# Tuning a helical minibinder against a DUF3127 protein

The target is a DUF3127 domain-containing protein from Planctomycetia, and the sequence used here may be just one domain of it. The binding site lies mostly on β-strands. Target F19 and F24 form one aromatic patch, flanking the G20–S22 loop, while W74 and F85 form another. Charged residues surround them, including R17, K26, R72 and R76.

Target sequence: MSDSTVSGQVLLIEPVRSFGQSGFRKRLVVIQQARGKTTNYVPLDFVGDACSSVDDLREGDVIRVTYRLSGRRWQRDETAEVRYFLSVEALSFDFVEDARPPARPSGGSERRASRNAQTADSPF

The binder has 67 residues and three helices. Helix 1 lies across both patches, helix 2 meets target W74 and R76, and helix 3 runs along target R17 to G20.

Starting binder: DEEEMIRDMFYIAEFLAALYRAKGLSSRRDLRRGARELRNIFRNMGVRDERTIRQFENLFIELVRRQ

Predicted starting complex, target first:
């Protein structure tokens, strides 16, 4: 069975969050893709054991992410509008050969996280 | 299964936060009302763990306040 993949440049890496009695882990990473004059933003949820792999990522890295689609159906009650939710769940990633940027000088350089990802700020 | 329940809780909290942001509902009273709404939804889904419910109430508040 062929894996589903999506490639892009890492724009944003959020801290891990843990929820529930089991400590289910989730970590948001947003990649961006140039699409002519526009930018496409792909939010990726690293979940569970995959969260630790994000420690190897840096903003600016270009990666190919293997993912699955996680879709859920929900309605508040039997009379309410049915909602469908979608998450792109990252399973693993590989670095793209031409993309590993040079290391920044170690002298306290801060990457400026851009919050230009307007398309990823509202799931519905 | 707890993992699937947690996924649902994430989607619902994010959805409600996005709705509150779109309507400009961010006052302390609004956030308290939204958190109570979430709690009611989660209890109706069968979630019983108060600590987990509170984690998601806090997430909702954080998401509404995010720029």
């Amino acid at each position: 069975m062929s894996d589903s993949t999506v490639s892009g440049q890492v724009l944003l890496i959020e801290p891990v969050r843990s929820f529930g009695q089991s400590g289910f882990r989730k970590r948001l990473v947003v990649i961006q893709q140039a699409r002519g004059k526009t930018t496409n933003y792909v939010p990726l949820d690293f979940v569970g054991d995959a969260c630790s792999s994000v420690d190897d990522l840096r903003e600016g890295d270009v990666i190919r992410v293997t993912y699955r689609l996680s879709g859920r159906r929900w309605q508040r009650d039997e009379t309410a509008e049915v909602r469908y939710f979608l998450s792109v769940e990252a399973l693993s990633f590989d670095f793209v050969e031409d993309a590993r940027p040079p290391a920044r000088p170690s002298g306290g350089s801060e990457r400026r996280a851009s919050r230009n990802a307007q398309t990823a700020d509202s799931p519905f | 299964d707890e993992e699937e329940m947690i996924r649902d809780m994430f989607y619902i909290a994010e959805f409600l936060a996005a709705l509150y942001r779109a309507k400009g509902l961010s006052s302390r009273r609004d956030l308290r009302r939204g958190a109570r709404e979430l709690r009611n939804i989660f209890r109706n889904m069968g979630v019983r763990d108060e600590r987990t419910i509170r984690q998601f109430e806090n997430l909702f508040i954080e998401l509404v306040r995010r720029q």

All structures and binding outcomes here come from computation, and none has been measured. Each trial makes substitutions in the binder and is compared with the current lead, the best design up to that point.

## Trial 1: I41H and F56Q

Binder I41, in helix 2, rests against target W74 and R76, while F56, in helix 3, leans on target F19. Replacing them with histidine and glutamine is predicted to weaken binding sharply.

H41 keeps only the W74 contact, Q56 hardly reaches F19, and the binder shifts. Making two hydrophobic contacts more polar probably costs packing, though their effects cannot be separated.

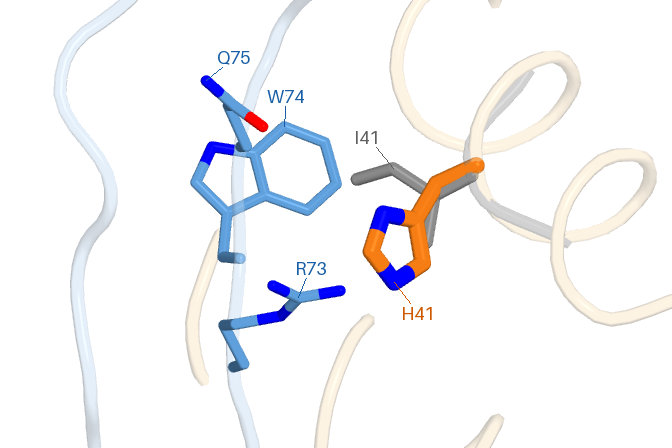
I41H near target R73, W74 and Q75, with the old binder overlaid on the new pose; old side chains are gray, new ones orange and target residues blue. Throughout, dashed lines are the polar contacts of just the one model drawn; the discussion ignores those that don't recur across predictions.

## Trial 2: I6W and E37Y

Binder I6, in helix 1, touches both target F19 and F24. In helix 2, E37 forms a salt bridge with target R76. The variant with both substitutions is a far poorer predicted binder.

W6 contacts G20 and F24 but misses F19, and binder E2 loses contacts with the neighboring target loop. Y37 still hydrogen-bonds to R76, but without a charge. Either crowding by tryptophan or the missing ion pair could be responsible.

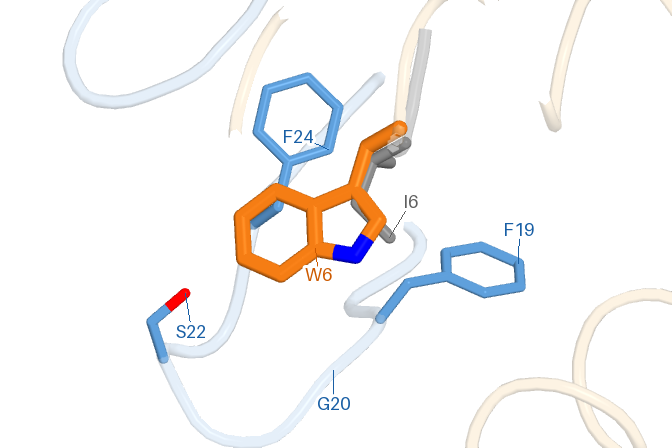
I6W beside target F19, G20, S22 and F24.

## Trial 3: E37Q, L59M and R66V

Binder E37 pairs with target R76, and L59 in helix 3 lies against target R17 and F19. R66, in the binder's tail, forms a salt bridge with target E14 while sitting near the like-charged R17. Together, the substitutions are predicted to impair binding.

M59 keeps leucine's partners, but Q37 and V66 make no lasting target contact. The lost salt bridges are plausible causes, although neither is tested alone here.

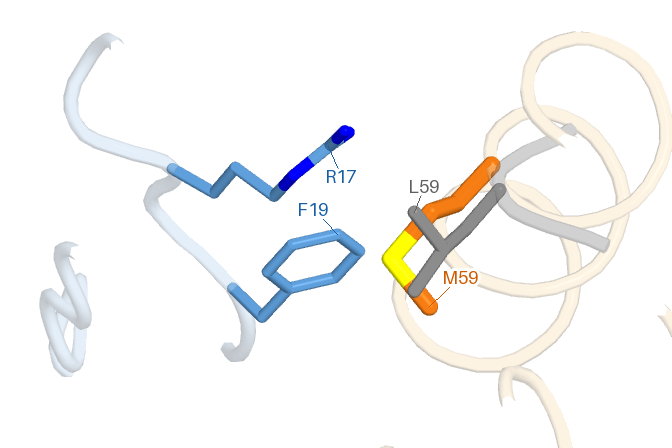
L59M with target R17 and F19.

## Trial 4: E2K, E14L and R66Q

Binder E2 hydrogen-bonds to target Q21 and S22. Binder E14, also in helix 1, pairs with target K26, and R66 pairs with the target's own E14. This combination is predicted to be deleterious.

The binder adopts a different pose, in which K2 and Q66 have no stable partners and L14 only grazes target R72. With so much rearranged, no single substitution can be blamed.

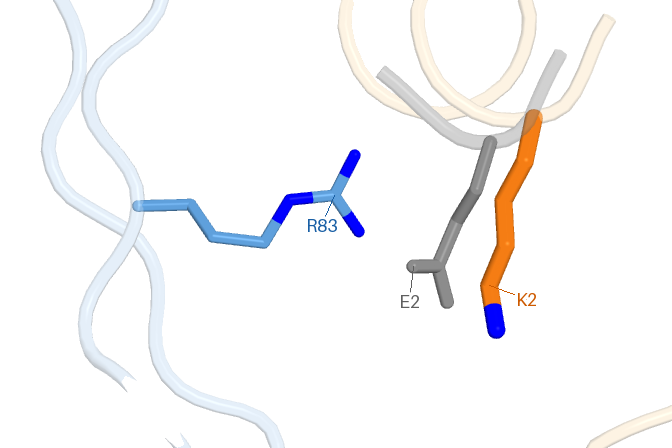
E2K and target R83, with the old binder overlaid on the new pose.

## Trial 5: D1S, D8L and F15Y

Binder D1 has no steady contact with the target. In helix 1, D8 forms a salt bridge with target R72, and F15 sits against target W74, R83 and F85. The trio is predicted to improve binding and becomes the current lead.

S1 stays free, and Y15 keeps the same partners. L8 gives up the salt bridge but nestles against R72, W74 and F85. Leucine suits aromatic rings and the hydrocarbon part of arginine, making it a likely contributor, though it is never tested alone.

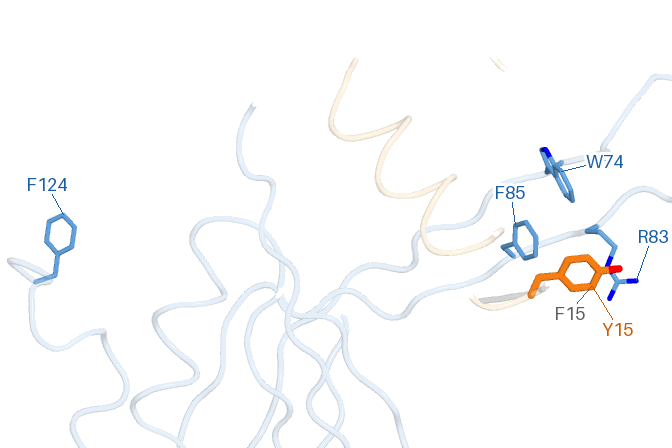
F15Y among target W74, R83, F85 and F124.

## Trial 6: E3L and E62K

Binder E3, early in helix 1, touches target F24, and E62 in helix 3 forms a salt bridge with target R17. The two substitutions are predicted to impair binding severely.

L3 still touches F24, but K62 places a positive charge beside R17. Turning attraction into repulsion is the most obvious explanation, although L3 may contribute. Binder L8 also loses its contact with target R72.

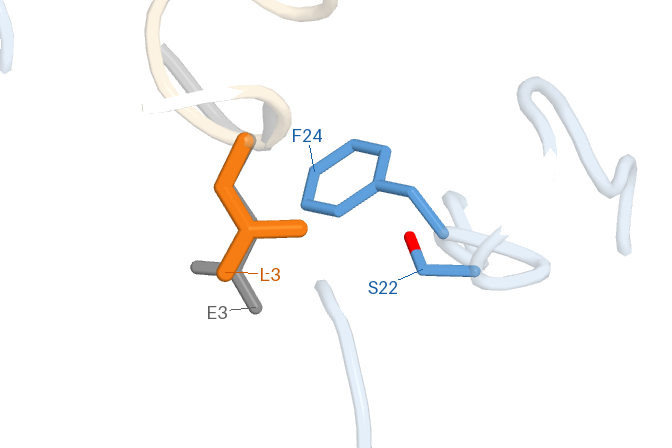
E3L next to target S22 and F24.

## Trial 7: F10I and Y11E

In the middle of helix 1, binder F10 contacts target F19 and K26. Y11 hydrogen-bonds to the backbone of target S70 and lies against R72, F85, L86 and S87. Swapping out both rings gives a better predicted binder, which takes over as the current lead.

I10 keeps the F19 contact. E11 touches R72 and F85 and forms a salt bridge with R72, against which binder R7 now also rests. Smaller side chains may let the helix settle more comfortably, but the gain belongs to the pair.

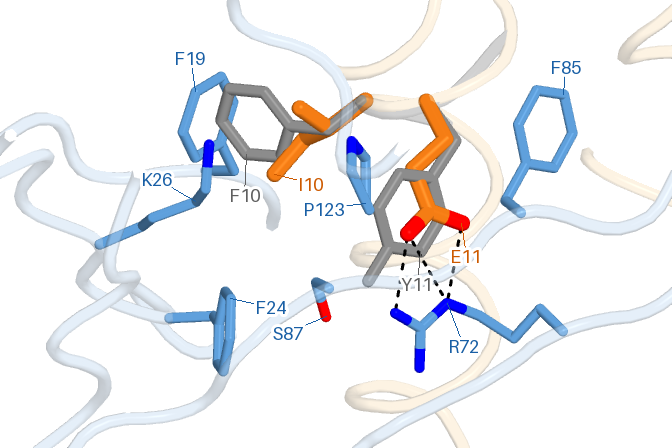
Y11E and F10I with target F19, F24, K26, R72, F85, S87 and P123, the old binder overlaid on the new pose.

## Trial 8: I10M and Y15Q

Binder I10 touches target F19, while Y15 spans target W74, R83 and F85. Methionine and glutamine in their places are predicted to weaken binding.

M10 retains F19 and also reaches target K26. Q15 keeps F85 and meets target F124, but lets go of W74 and R83. A flat ring probably covers this patch better than a flexible amide, though M10 may share the cost.

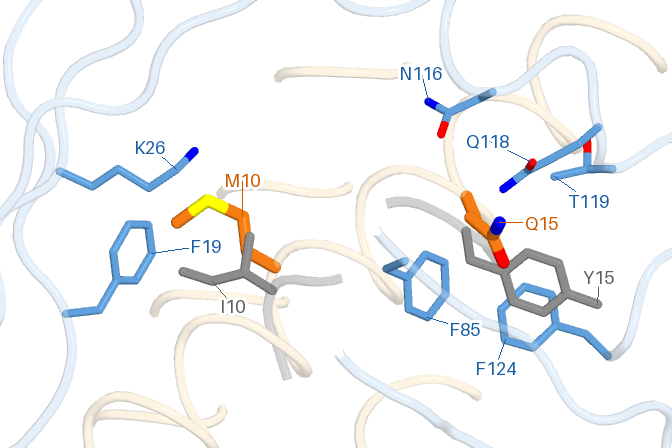
Y15Q and I10M with target F19, K26, F85, N116, Q118, T119 and F124.

## Trial 9: E11A and R66P

Binder E11 touches target F85 and pairs with R72, and binder R66 pairs with target E14. Changing both is predicted to be neutral, so the current lead stays.

A11 keeps only F85, P66 has no persistent contact, and binder I10 gains one with target K26. Both salt bridges vanish without a net penalty. Neither appears essential, unless the substitutions offset each other.

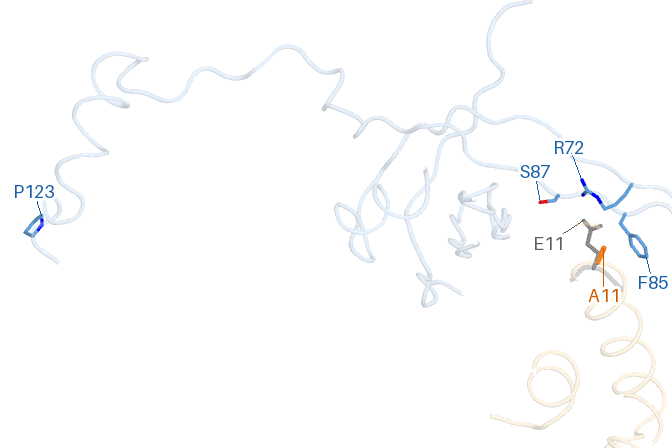
E11A near target R72, F85, S87 and P123.

## Trial 10: R66D

Binder R66, between target E14 and R17, now changes alone, from positive to negative. The result is a much poorer predicted binder.

D66 makes no lasting contact, the pose shifts, and binder E2 loses its hydrogen bond to the target Q21 backbone. Since the proline variant lacks the same salt bridge, that loss alone seems an insufficient explanation. Repulsion from target E14 may add to it.

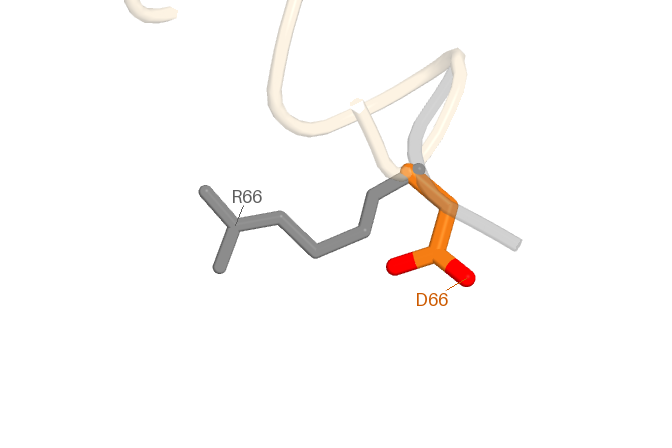
R66D, with the old binder overlaid on the new pose and no target residue near enough to draw.

## Trial 11: E2H

In the current lead, binder E2 hydrogen-bonds to the backbone of target Q21 and S22. Histidine here leaves predicted binding about the same and is not carried forward.

H2 makes a hydrogen bond to S22 instead. Elsewhere, binder R7 gains one to target S87, and L59 loses touch with target F19. The loop does not seem to require a negative charge.

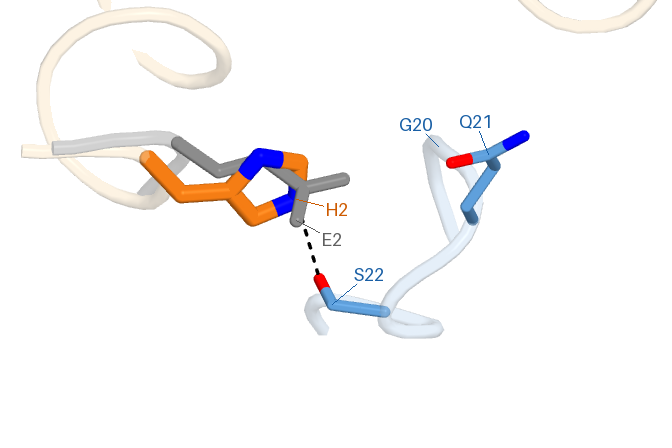
E2H beside target G20, Q21 and S22.

## Trial 12: E14R

Binder E14 forms a salt bridge with target K26. Reversing its charge is predicted to be neutral, and the current lead is unchanged.

R14 finds no steady partner. Binder E11 loses its contacts with target R72, while Y15 gains a hydrogen bond to target R83. The K26 pairing therefore looks dispensable, perhaps because a long arginine can turn away into solvent.

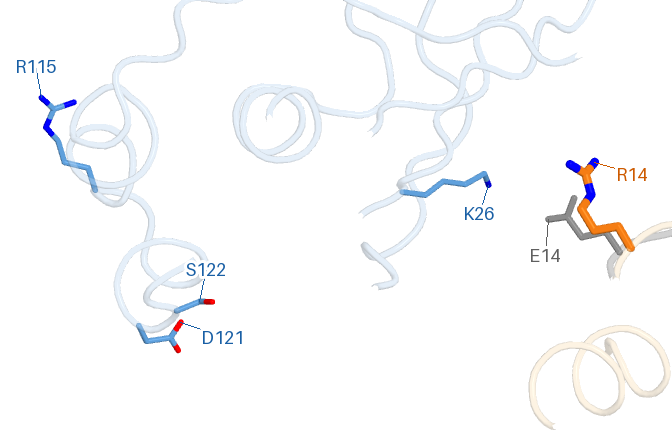
E14R with target K26, R115, D121 and S122.

## Trial 13: E2N

Binder E2, hydrogen-bonded to the target backbone at Q21 and S22, becomes a shorter, uncharged asparagine. Predicted binding is essentially unchanged, and glutamate stays.

N2 only brushes S22, and binder Y15 again gains a hydrogen bond to target R83. As with histidine, the original backbone hydrogen bonds appear to matter little.

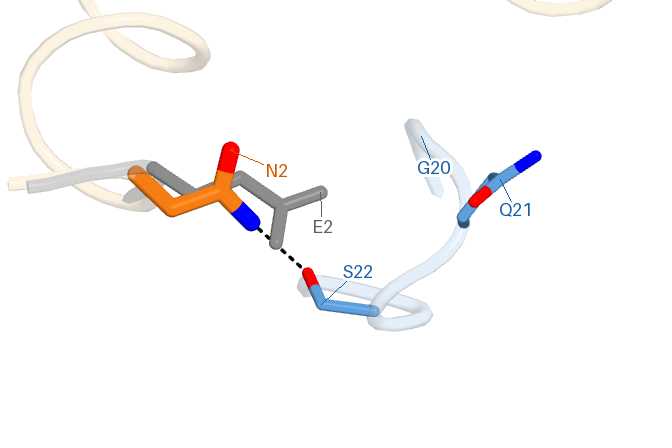
N2 of the E2N variant beside target G20, Q21 and S22.

## Trial 14: M45F and R66Y

Binder M45, in helix 2, makes only glancing contact with target W74, and R66 pairs with target E14. Aromatic residues at both positions are predicted to be strongly deleterious.

The binder takes a different pose, with F45 against target F19 and Y66 lacking a stable partner. The new ring at 45 may favor another arrangement, but the contacts do not show which substitution drives the move.

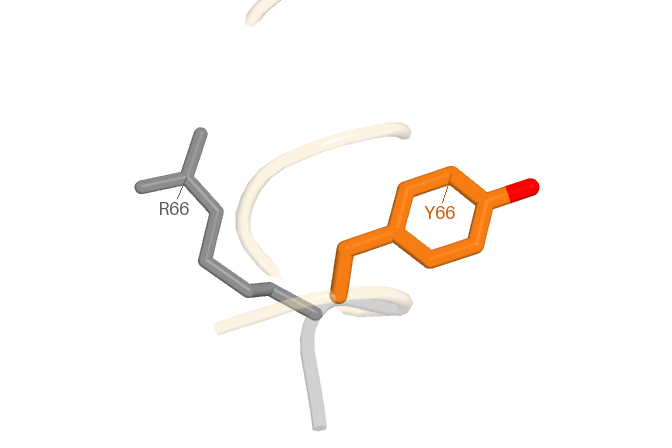
R66Y, with the old binder overlaid on the new pose and no target residue within drawing range.

## Trial 15: E4F and I12M

In helix 1, binder E4 forms a salt bridge with target R72, and I12 rests against target W74 and F85. This pair of substitutions is predicted to impair binding.

F4 lies against R72 without the charge pairing. M12 keeps both aromatic partners, but binder Y15 loses W74. The cost may come from the missing salt bridge or from methionine disturbing the packing nearby.

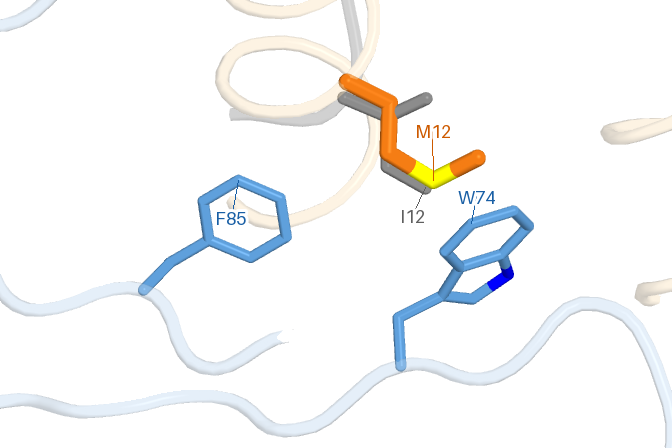
I12M against target W74 and F85.

## Trial 16: F56I

Binder F56, in helix 3, leans on target F19. Isoleucine in its place is predicted to strengthen binding, and this design becomes the current lead.

I56 still contacts F19. Binder L59 moves from F19 to target R17, R7 gains a hydrogen bond to target S87, and D49 leaves target Q21. This substitution stands alone, so it earns the credit. A compact hydrophobic side chain may seat helix 3 better, whereas the polar glutamine of trial 1 scarcely reaches F19.

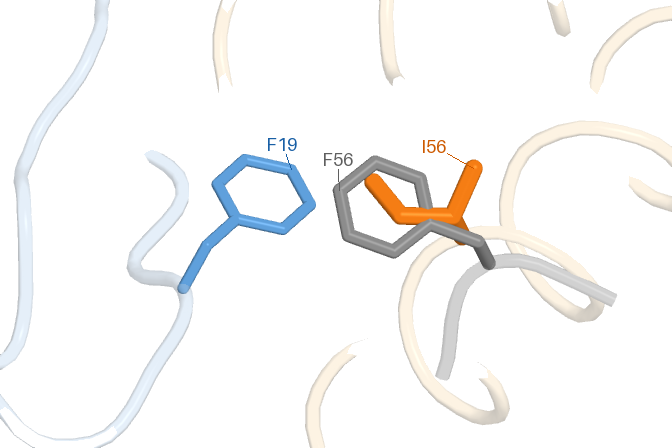
F56I against target F19.

## Trial 17: E2T, I6F and I10M

Binder E2 hydrogen-bonds to the target Q21–S22 loop, I6 touches target F19 and F24, and I10 touches F19. Changing all three yields a poorer predicted binder.

T2 has no steady contact, and M10 again reaches target K26. F6, like W6 earlier, trades F19 for G20, and binder Q55 loses its hydrogen bond to the target S18 backbone. Because position 2 tolerates other changes, the ring at 6 and the methionine at 10 are the likelier causes.

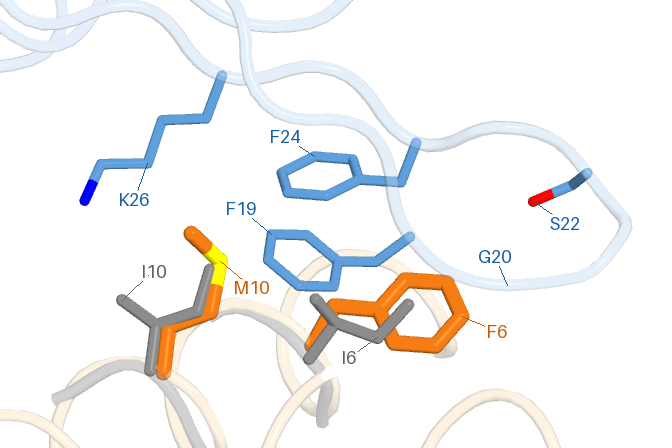
I6F and I10M with target F19, G20, S22, F24 and K26.

## The resulting design

The best design is that of trial 16, carrying D1S, D8L, F10I, Y11E, F15Y and F56I. It is a far better predicted binder than the starting design, and its interface is modelled with confidence.

Final binder: SEEEMIRLMIEIAEYLAALYRAKGLSSRRDLRRGARELRNIFRNMGVRDERTIRQIENLFIELVRRQ

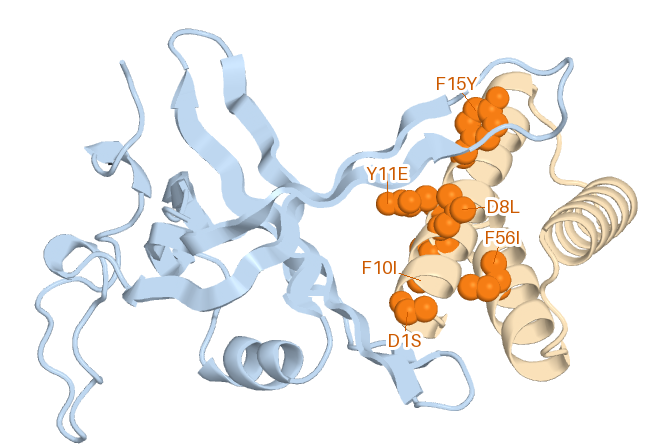
The whole final complex, with the target pale blue, the binder pale orange and side chains that differ from the start as orange spheres.

## What this target wants

The predictions favor compact hydrophobic side chains around target F19, supplied by isoleucines at binder positions 6, 10 and 56. At the patch around target W74 and F85, they favor aliphatic residues at binder 8, 12 and 41 and an aromatic ring at 15. Of these preferences, only isoleucine over phenylalanine at 56 is tested in isolation.

Around the patches, the favored design sets binder E4, E37 and E62 against target R72, R76 and R17, and keeps binder R66 by target E14. Binder positions 2 and 14 tolerate some change, and the salt bridge from 11 appears optional.

The clearest thing to avoid is aspartate at binder 66. Combined substitutions also argue against lysine at 62, large rings at 6 or 45, methionine at 10, and polar replacements such as histidine at 41 or glutamine at 15 or 56.